# A nanobody against an Endozoicomonas NlpC/P60 protein

An aspartate juts from a helix, a negative charge beside a greasy run of isoleucine and leucine. It belongs to our target, an NlpC/P60 domain-containing protein from an unclassified Endozoicomonas. The binder is a 122-residue nanobody.

Target sequence: MNIIPYLDRYWKKGEYDCWSLVREVYRQEAGIDLPVIVVDVDNLRDVLRAFTDEHNLSCWHPVPEPEHLCLAFFSPGRHHTTHCGIWLDIADGRFLHLPRNSFTVCEDRQGLERGGWVNPSFYRYSASSGVS

Starting nanobody: QVQLAESGGGLVQAGGSLRLSCAASGRTSDIHAMGWFRQAPGKERDFVAGISLRRGKTYYADSVKGRFTITRDNYKNTLYLQMDSLKPEDTAVYYCKGDLLRIETPRVDTVWGQGTLVTVSS

Predicted starting complex, target first:
């Protein structure tokens, strides 16, 4: 997978955030249109509500180890905010994500930990069945 | 290895103009994006302006849009920030940031300059 097209994205509150990057990658790389979630990613309750919505919950399945294009979710820690990104099966694992006040970052697990992003949870996307 | 060096800071009266420079040296071909940030005493470092080197697209904080202009001279590997209509609230240490693509790994690394002080008097 070529990450270069995604590196030009810059974070902007209310316009383009970590979820916006995930949506773009899923559309371009997998042909999947994930829903727009207009939430304050600095507010854990709003992010949790978006992920626990019945439609979203039925599409996202936790996995014990990361898989290509799976969602990586970071609960609040040193940064005091929630965050998300994508795990890529390239070079023994890379996280593609968009932190606040930044262009897109691509880094390994050690790079994430240096930036204060620890203990990611991983989720696989599966489209809902035809019975909705 | 990439190094960034800011210059052009100083004291200026409100309504005045100032131009900051950020000279990049070393493996500058790794740079894919650059930006300006500022930090007032007791505050967090805030975004001011950014530029993507691949597309040349620019981004501005709402507080500086229309007053500040970010540009880059690819030949000189130098980033500029033209600051017009300066206000006392623009007083801060201004930092240059570079985002480096290590294409072989791949990985994006961040590098910062040491900062240059801008003081805007009323």

Every structure and binding effect here comes from computation rather than experiment. Numbering runs sequentially along each chain, without an antibody scheme.

That aspartate is the target's D8, and the nanobody's CDR2 loop gathers around it. CDR1 lies by target L7 and F103, while CDR3 reaches from the helix to the strands carrying target R94 and C106. All mutations are in the nanobody, and each mutant is built on and compared with the baseline, the best design so far.

## Along the helix and strands

What does V108L do in CDR3, where valine rests on target L7 and shares a backbone hydrogen bond with target C106? Predicted binding is far weaker, and the mutant cannot be placed reliably on the target. Leucine reaches farther than valine, so it may push the paired backbones apart.

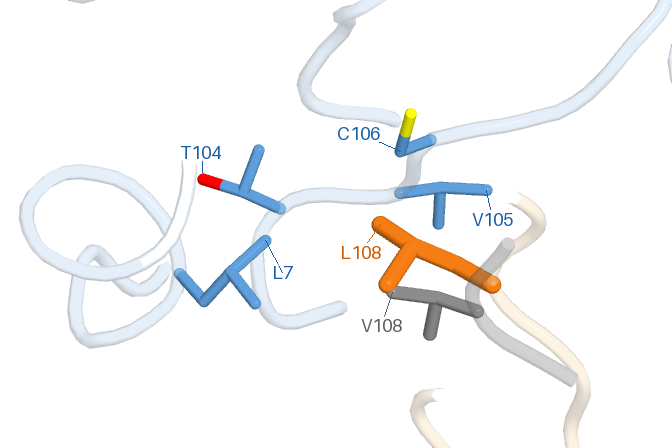
V108L is overlaid on the baseline pose near target L7 and C106, with the old side chain gray, the new one orange and target residues blue. The close-ups each come from a single predicted structure, whose polar contacts are dashed; the description keeps to bonds found in a majority of the models.

How about R54K+L101Q+P106V? Binder R54 touches target I4 and forms a salt bridge with D8, binder L101 covers target L7, and binder P106 meets target I3, I90 and R94. The combination is predicted to be severely damaging, with no dependable binding geometry. Polar glutamine may suit the greasy helix poorly, but the effects cannot be separated.

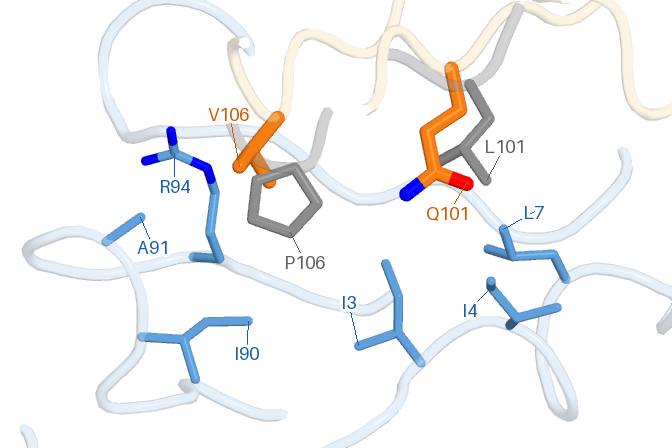
P106V and L101Q are overlaid on the baseline pose near target I3, L7, I90 and R94.

What happens with S52D+Y59D+T105G? Binder S52 and Y59 hydrogen-bond to target D8, the tyrosine also leans on target Y10 and F103, and binder T105 bonds through its backbone to target R94. This is a far poorer predicted binder, and its position is uncertain. New negative charges beside D8 could be repelled, and glycine could loosen CDR3.

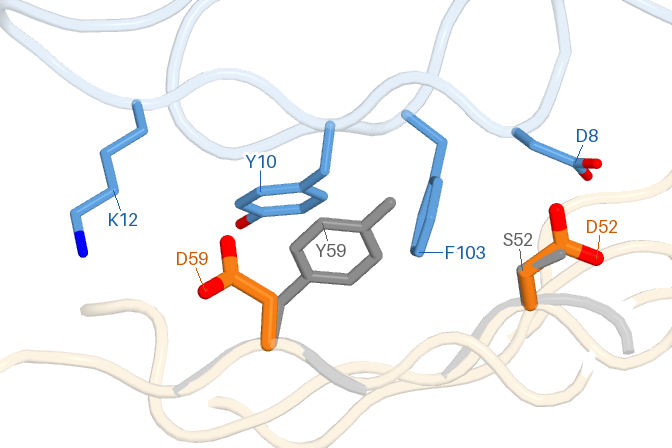
Y59D and S52D are overlaid on the baseline pose beside target D8, Y10, K12 and F103.

Does Y59F matter, given that the tyrosine hydrogen-bonds to the backbone of target D8? Predicted binding is essentially unchanged, and the starting design remains the baseline. Phenylalanine loses that bond but still lies against target Y10 and F103, suggesting that the hydroxyl adds little.

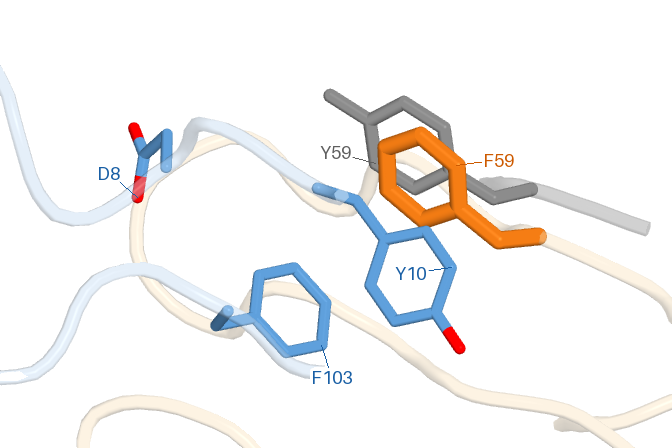
Y59F is shown with target D8, Y10 and F103.

## Where CDR3 meets the target

What comes of P106I, where proline sits against target I3 and I90 and makes a backbone hydrogen bond to R94? Predicted binding is improved, and this mutant becomes the baseline. Isoleucine keeps those contacts and reaches target A91, while binder R107 now settles against target R94. The larger hydrophobic side chain probably fills this patch more fully.

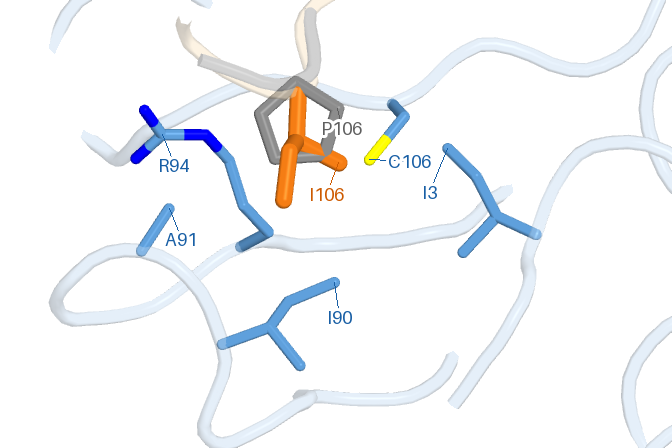
P106I is shown among target I3, I90, A91 and R94.

And D99I, at an aspartate that only grazes target F103? The mutant is expected to be a much weaker binder, so aspartate stays. No convincing complex emerges, and so faint an original contact does not explain the loss.

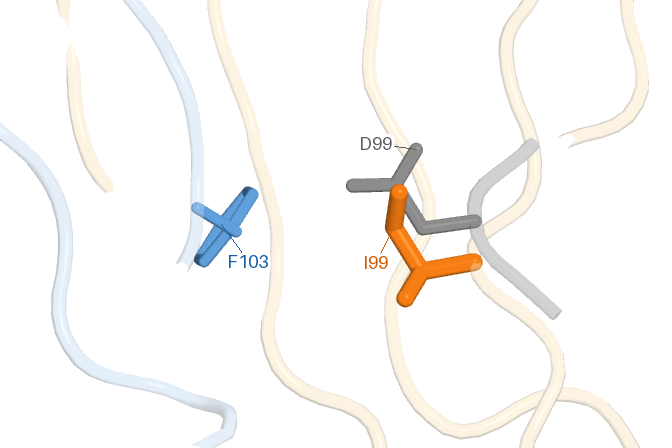
D99I is shown beside target F103.

How does V108T fare, replacing a valine that touches target L7 and V105 and pairs with the backbone of C106? It is predicted to be advantageous and joins the baseline. Threonine preserves those contacts, nestles against C106 and adds a side-chain hydrogen bond to its backbone. Binder R107 also gains a salt bridge to target D108, though it sits near the like charge of target R94. The likely benefit is a hydroxyl delivered within valine's compact, branched shape.

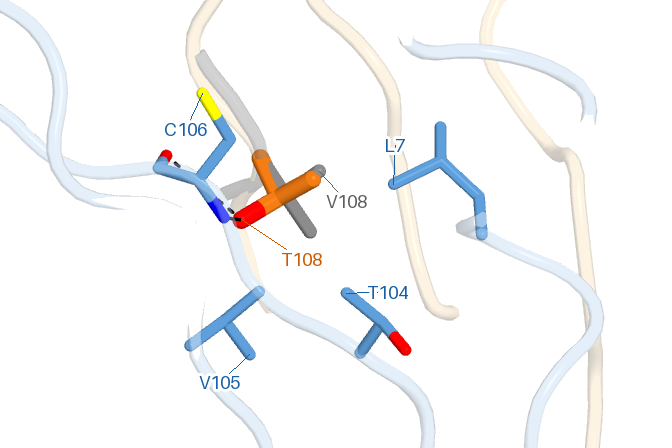
V108T is shown with target L7, V105 and C106.

What if R107L removes that arginine from between target R94 and D108? Predicted binding stays about level, and the baseline keeps arginine. Leucine lies against target R94, E107 and D108. Losing an attraction and a repulsion together may roughly cancel out.

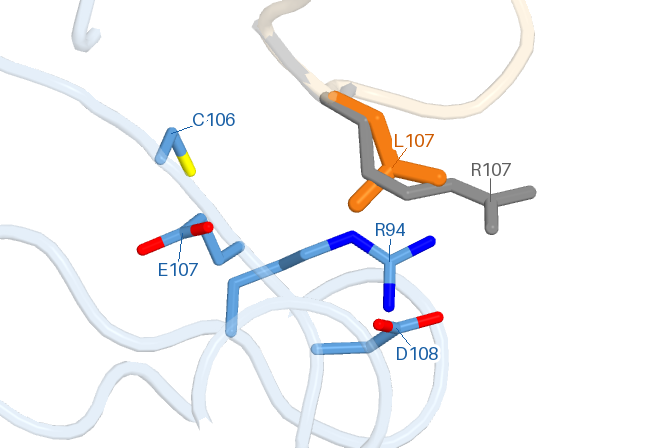
R107L is shown with target R94, E107 and D108.

## Around target L7 and F103

Where does S52Y+L101I+T108G lead? Binder S52 contacts target D8 and F103, binder L101 covers target I4 and L7, and binder T108 grips the strand at target C106. Predicted binding is sharply reduced, with no trustworthy placement of the nanobody. Tyrosine could crowd D8, and glycine gives up threonine's side-chain bond, but no single mutation can be blamed.

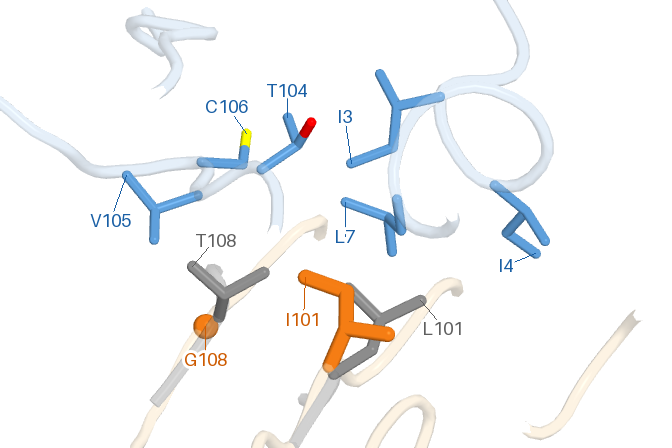
T108G and L101I are overlaid on the baseline pose near target I4, L7, V105 and C106.

What does H32Y change in CDR1, where histidine leans on target L7? It is predicted to be tolerated, with no clear gain, so the baseline stands. Tyrosine keeps the L7 contact and adds a hydrogen bond to the backbone of target T104. That bond may only repay the cost of displacing water.

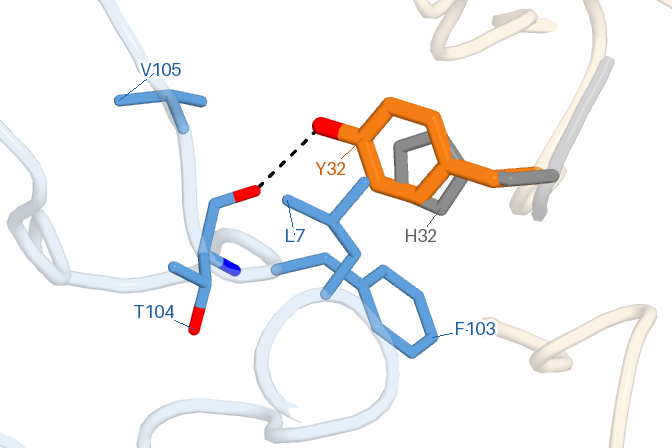
H32Y is shown with target L7, F103 and T104.

What about H32Y+D99W+R107L, replacing the histidine on target L7, the aspartate skimming target F103 and the arginine by target R94 and D108? This is a better predicted binder, and all three mutations are carried forward. Binder W99 spreads across target Y10, S102 and F103 and hydrogen-bonds to S102. Binder Y32 and L107 repeat their earlier contacts, while binder L101 eases away from target I4.

Tryptophan offers a broad ring and a hydrogen-bond donor, both of which isoleucine lacks, and these plausibly suit this aromatic patch. Still, although the other two mutations are neutral individually, D99W is not tested alone, so the gain belongs to the combination.

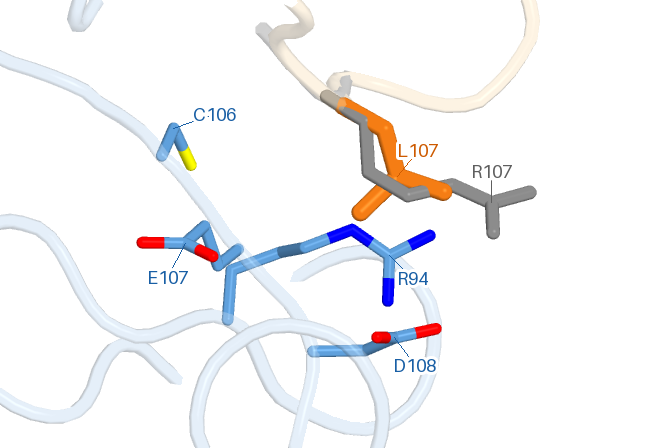
R107L, one mutation of this combination, is shown with target R94, E107 and D108.

What follows from Y32S+R54K+T108A? Binder Y32 engages target L7 and T104, binder R54 pairs with target D8, and binder T108 bonds to target C106. Predicted binding is weaker, and the mutant is set aside. Neither serine nor lysine holds a steady contact, while alanine keeps the backbone pairing without the side-chain bond. Elsewhere, contacts shift, and the salt bridge from binder D62 to target K12 disappears. Several modest losses probably add up.

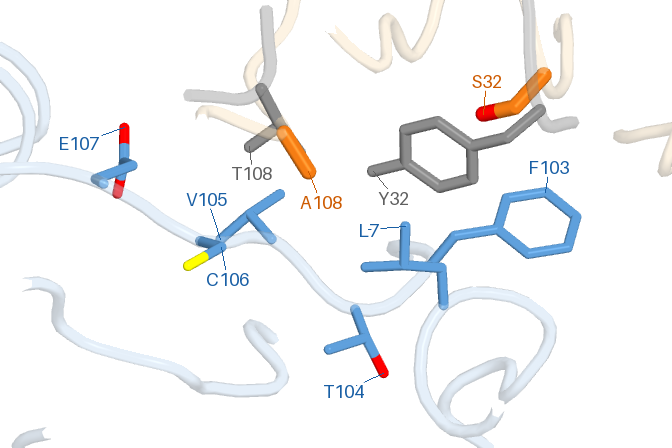
T108A and Y32S are shown with target L7, T104, V105 and C106.

How does Y32W+L101P+L107R compare? It alters the tyrosine bonded to target T104, a leucine now just brushing target I4 and L7, and the leucine beside target R94 and D108. The result is expected to be a far weaker binder. Tryptophan touches I4 and L7 but lacks the T104 bond, proline meets L7, and arginine restores both the salt bridge and the nearby like charge. Binder I106 slips off target I3, and binder T108 fits less closely against target C106. Proline may distort CDR3, though its effect is not isolated.

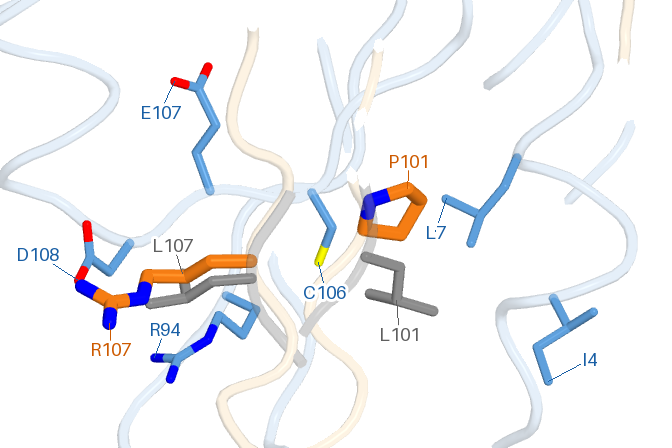
L107R and L101P are shown with target I4, L7, R94 and D108.

## Beside target D8 and R94

What is the effect of R54F, at the arginine that forms a salt bridge with target D8? Predicted binding is about the same, so arginine stays. Phenylalanine rests on target I4 instead, perhaps trading a charge pair for a hydrophobic contact of similar worth.

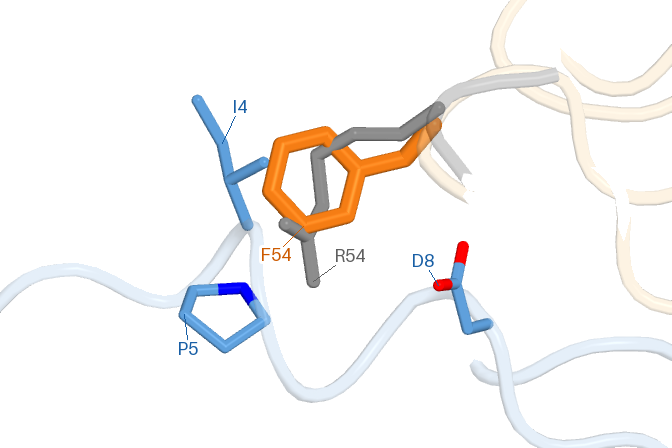
R54F is shown with target I4, P5 and D8.

Does S52V make a difference, where serine now simply touches target D8? The swap is predicted to be tolerated, without displacing the baseline. Valine contacts both D8 and target F103, but the added surface is apparently too small to matter.

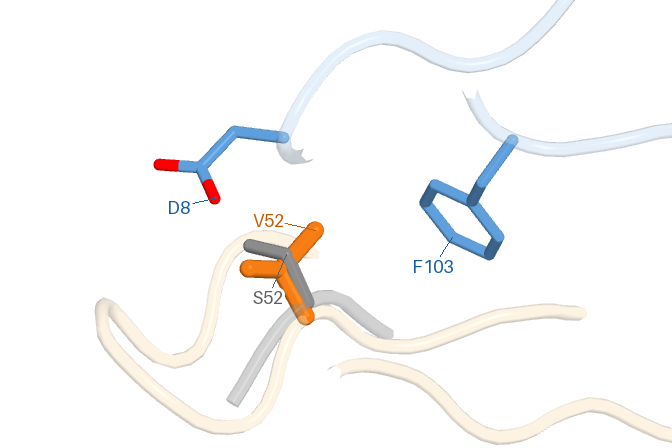
S52V is shown with target D8 and F103.

And A33V+R54N+Y59R? Binder A33 sits on target F103, binder R54 pairs with target D8, and binder Y59 spans target D8, Y10 and F103. This mutant is a poorer predicted binder. Valine and the new arginine keep their predecessors' contacts, but asparagine loses the salt bridge and only skims target I4, and binder W99 parts from target Y10. Since R54F loses the same bridge harmlessly, disturbed packing around the aromatic patch may be the better explanation.

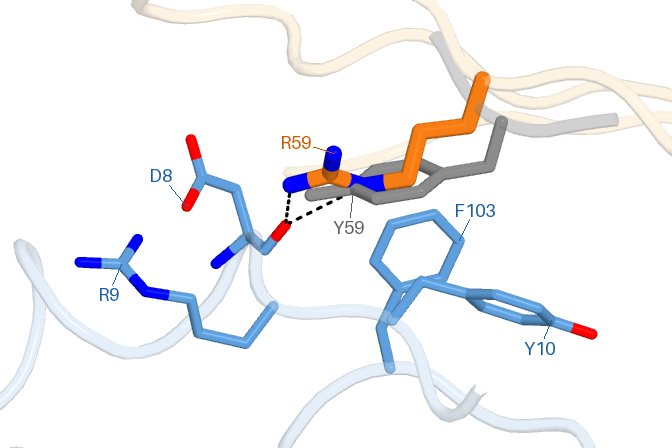
Y59R is shown with target D8, R9, Y10 and F103.

What if S52A strips the hydroxyl from the serine next to target D8? Predicted binding is effectively unchanged, and serine is retained. Alanine still touches D8, so the hydroxyl seems dispensable in this baseline.

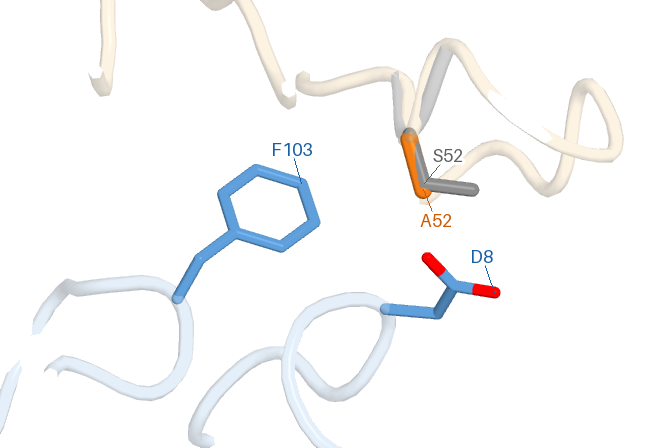
S52A is shown beside target D8 and F103.

How does T105D play out, where threonine's backbone hydrogen-bonds to target R94? It is predicted to be neutral and is not carried forward. Aspartate keeps the bond but forms no salt bridge with R94. A contact made through the backbone probably depends little on this side-chain swap.

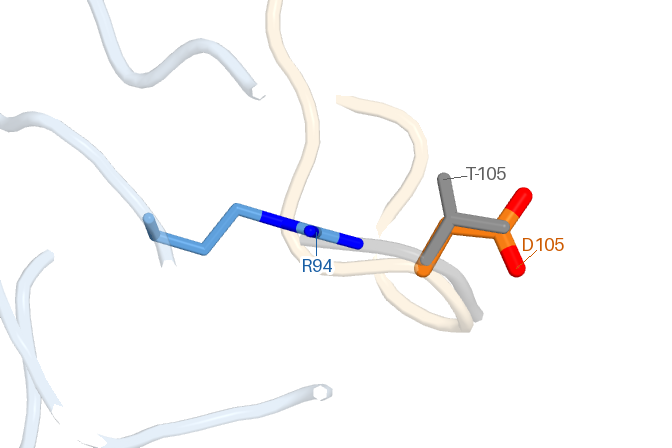
T105D is shown with target R94.

## The whole interface

The best design is H32Y+D99W+P106I+R107L+V108T. It is expected to be a far stronger binder than the starting nanobody, and its interface is modelled with confidence.

Final nanobody: QVQLAESGGGLVQAGGSLRLSCAASGRTSDIYAMGWFRQAPGKERDFVAGISLRRGKTYYADSVKGRFTITRDNYKNTLYLQMDSLKPEDTAVYYCKGWLLRIETILTDTVWGQGTLVTVSS

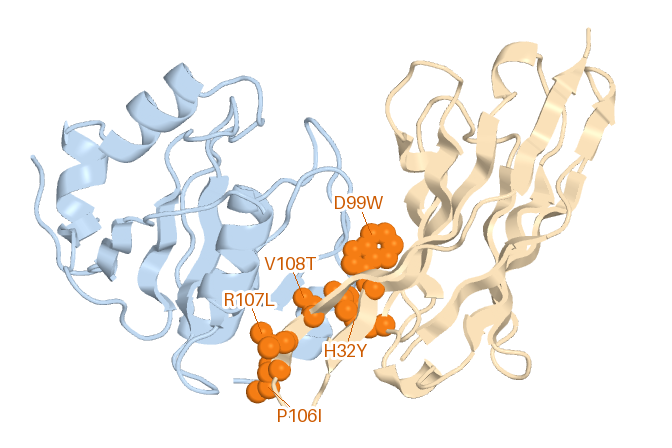
The final complex shows the target in pale blue and the nanobody in pale orange, with side chains that differ from the start as orange spheres.

The predictions favor a CDR3 that fits closely along the target's strands. Binder position 106 suits a branched hydrophobe against target I3 and I90. Position 108 suits compact threonine, which bonds to target C106 through both backbone and side chain. Tryptophan at binder 99, over target Y10 and F103, is favored in combination with tyrosine at 32 and leucine at 107.

CDR2 looks more forgiving of single mutations. Binder position 52 accepts serine, alanine or valine, 54 accepts arginine or phenylalanine, and 59 accepts tyrosine or phenylalanine.

The predictions argue against leucine at binder 108 and isoleucine at 99. With less certainty, because the evidence comes from combined mutations, they also discourage acidic side chains near target D8, a bulky ring at binder 52, glutamine or proline at 101, and trimming away the side chains at 32 and 108.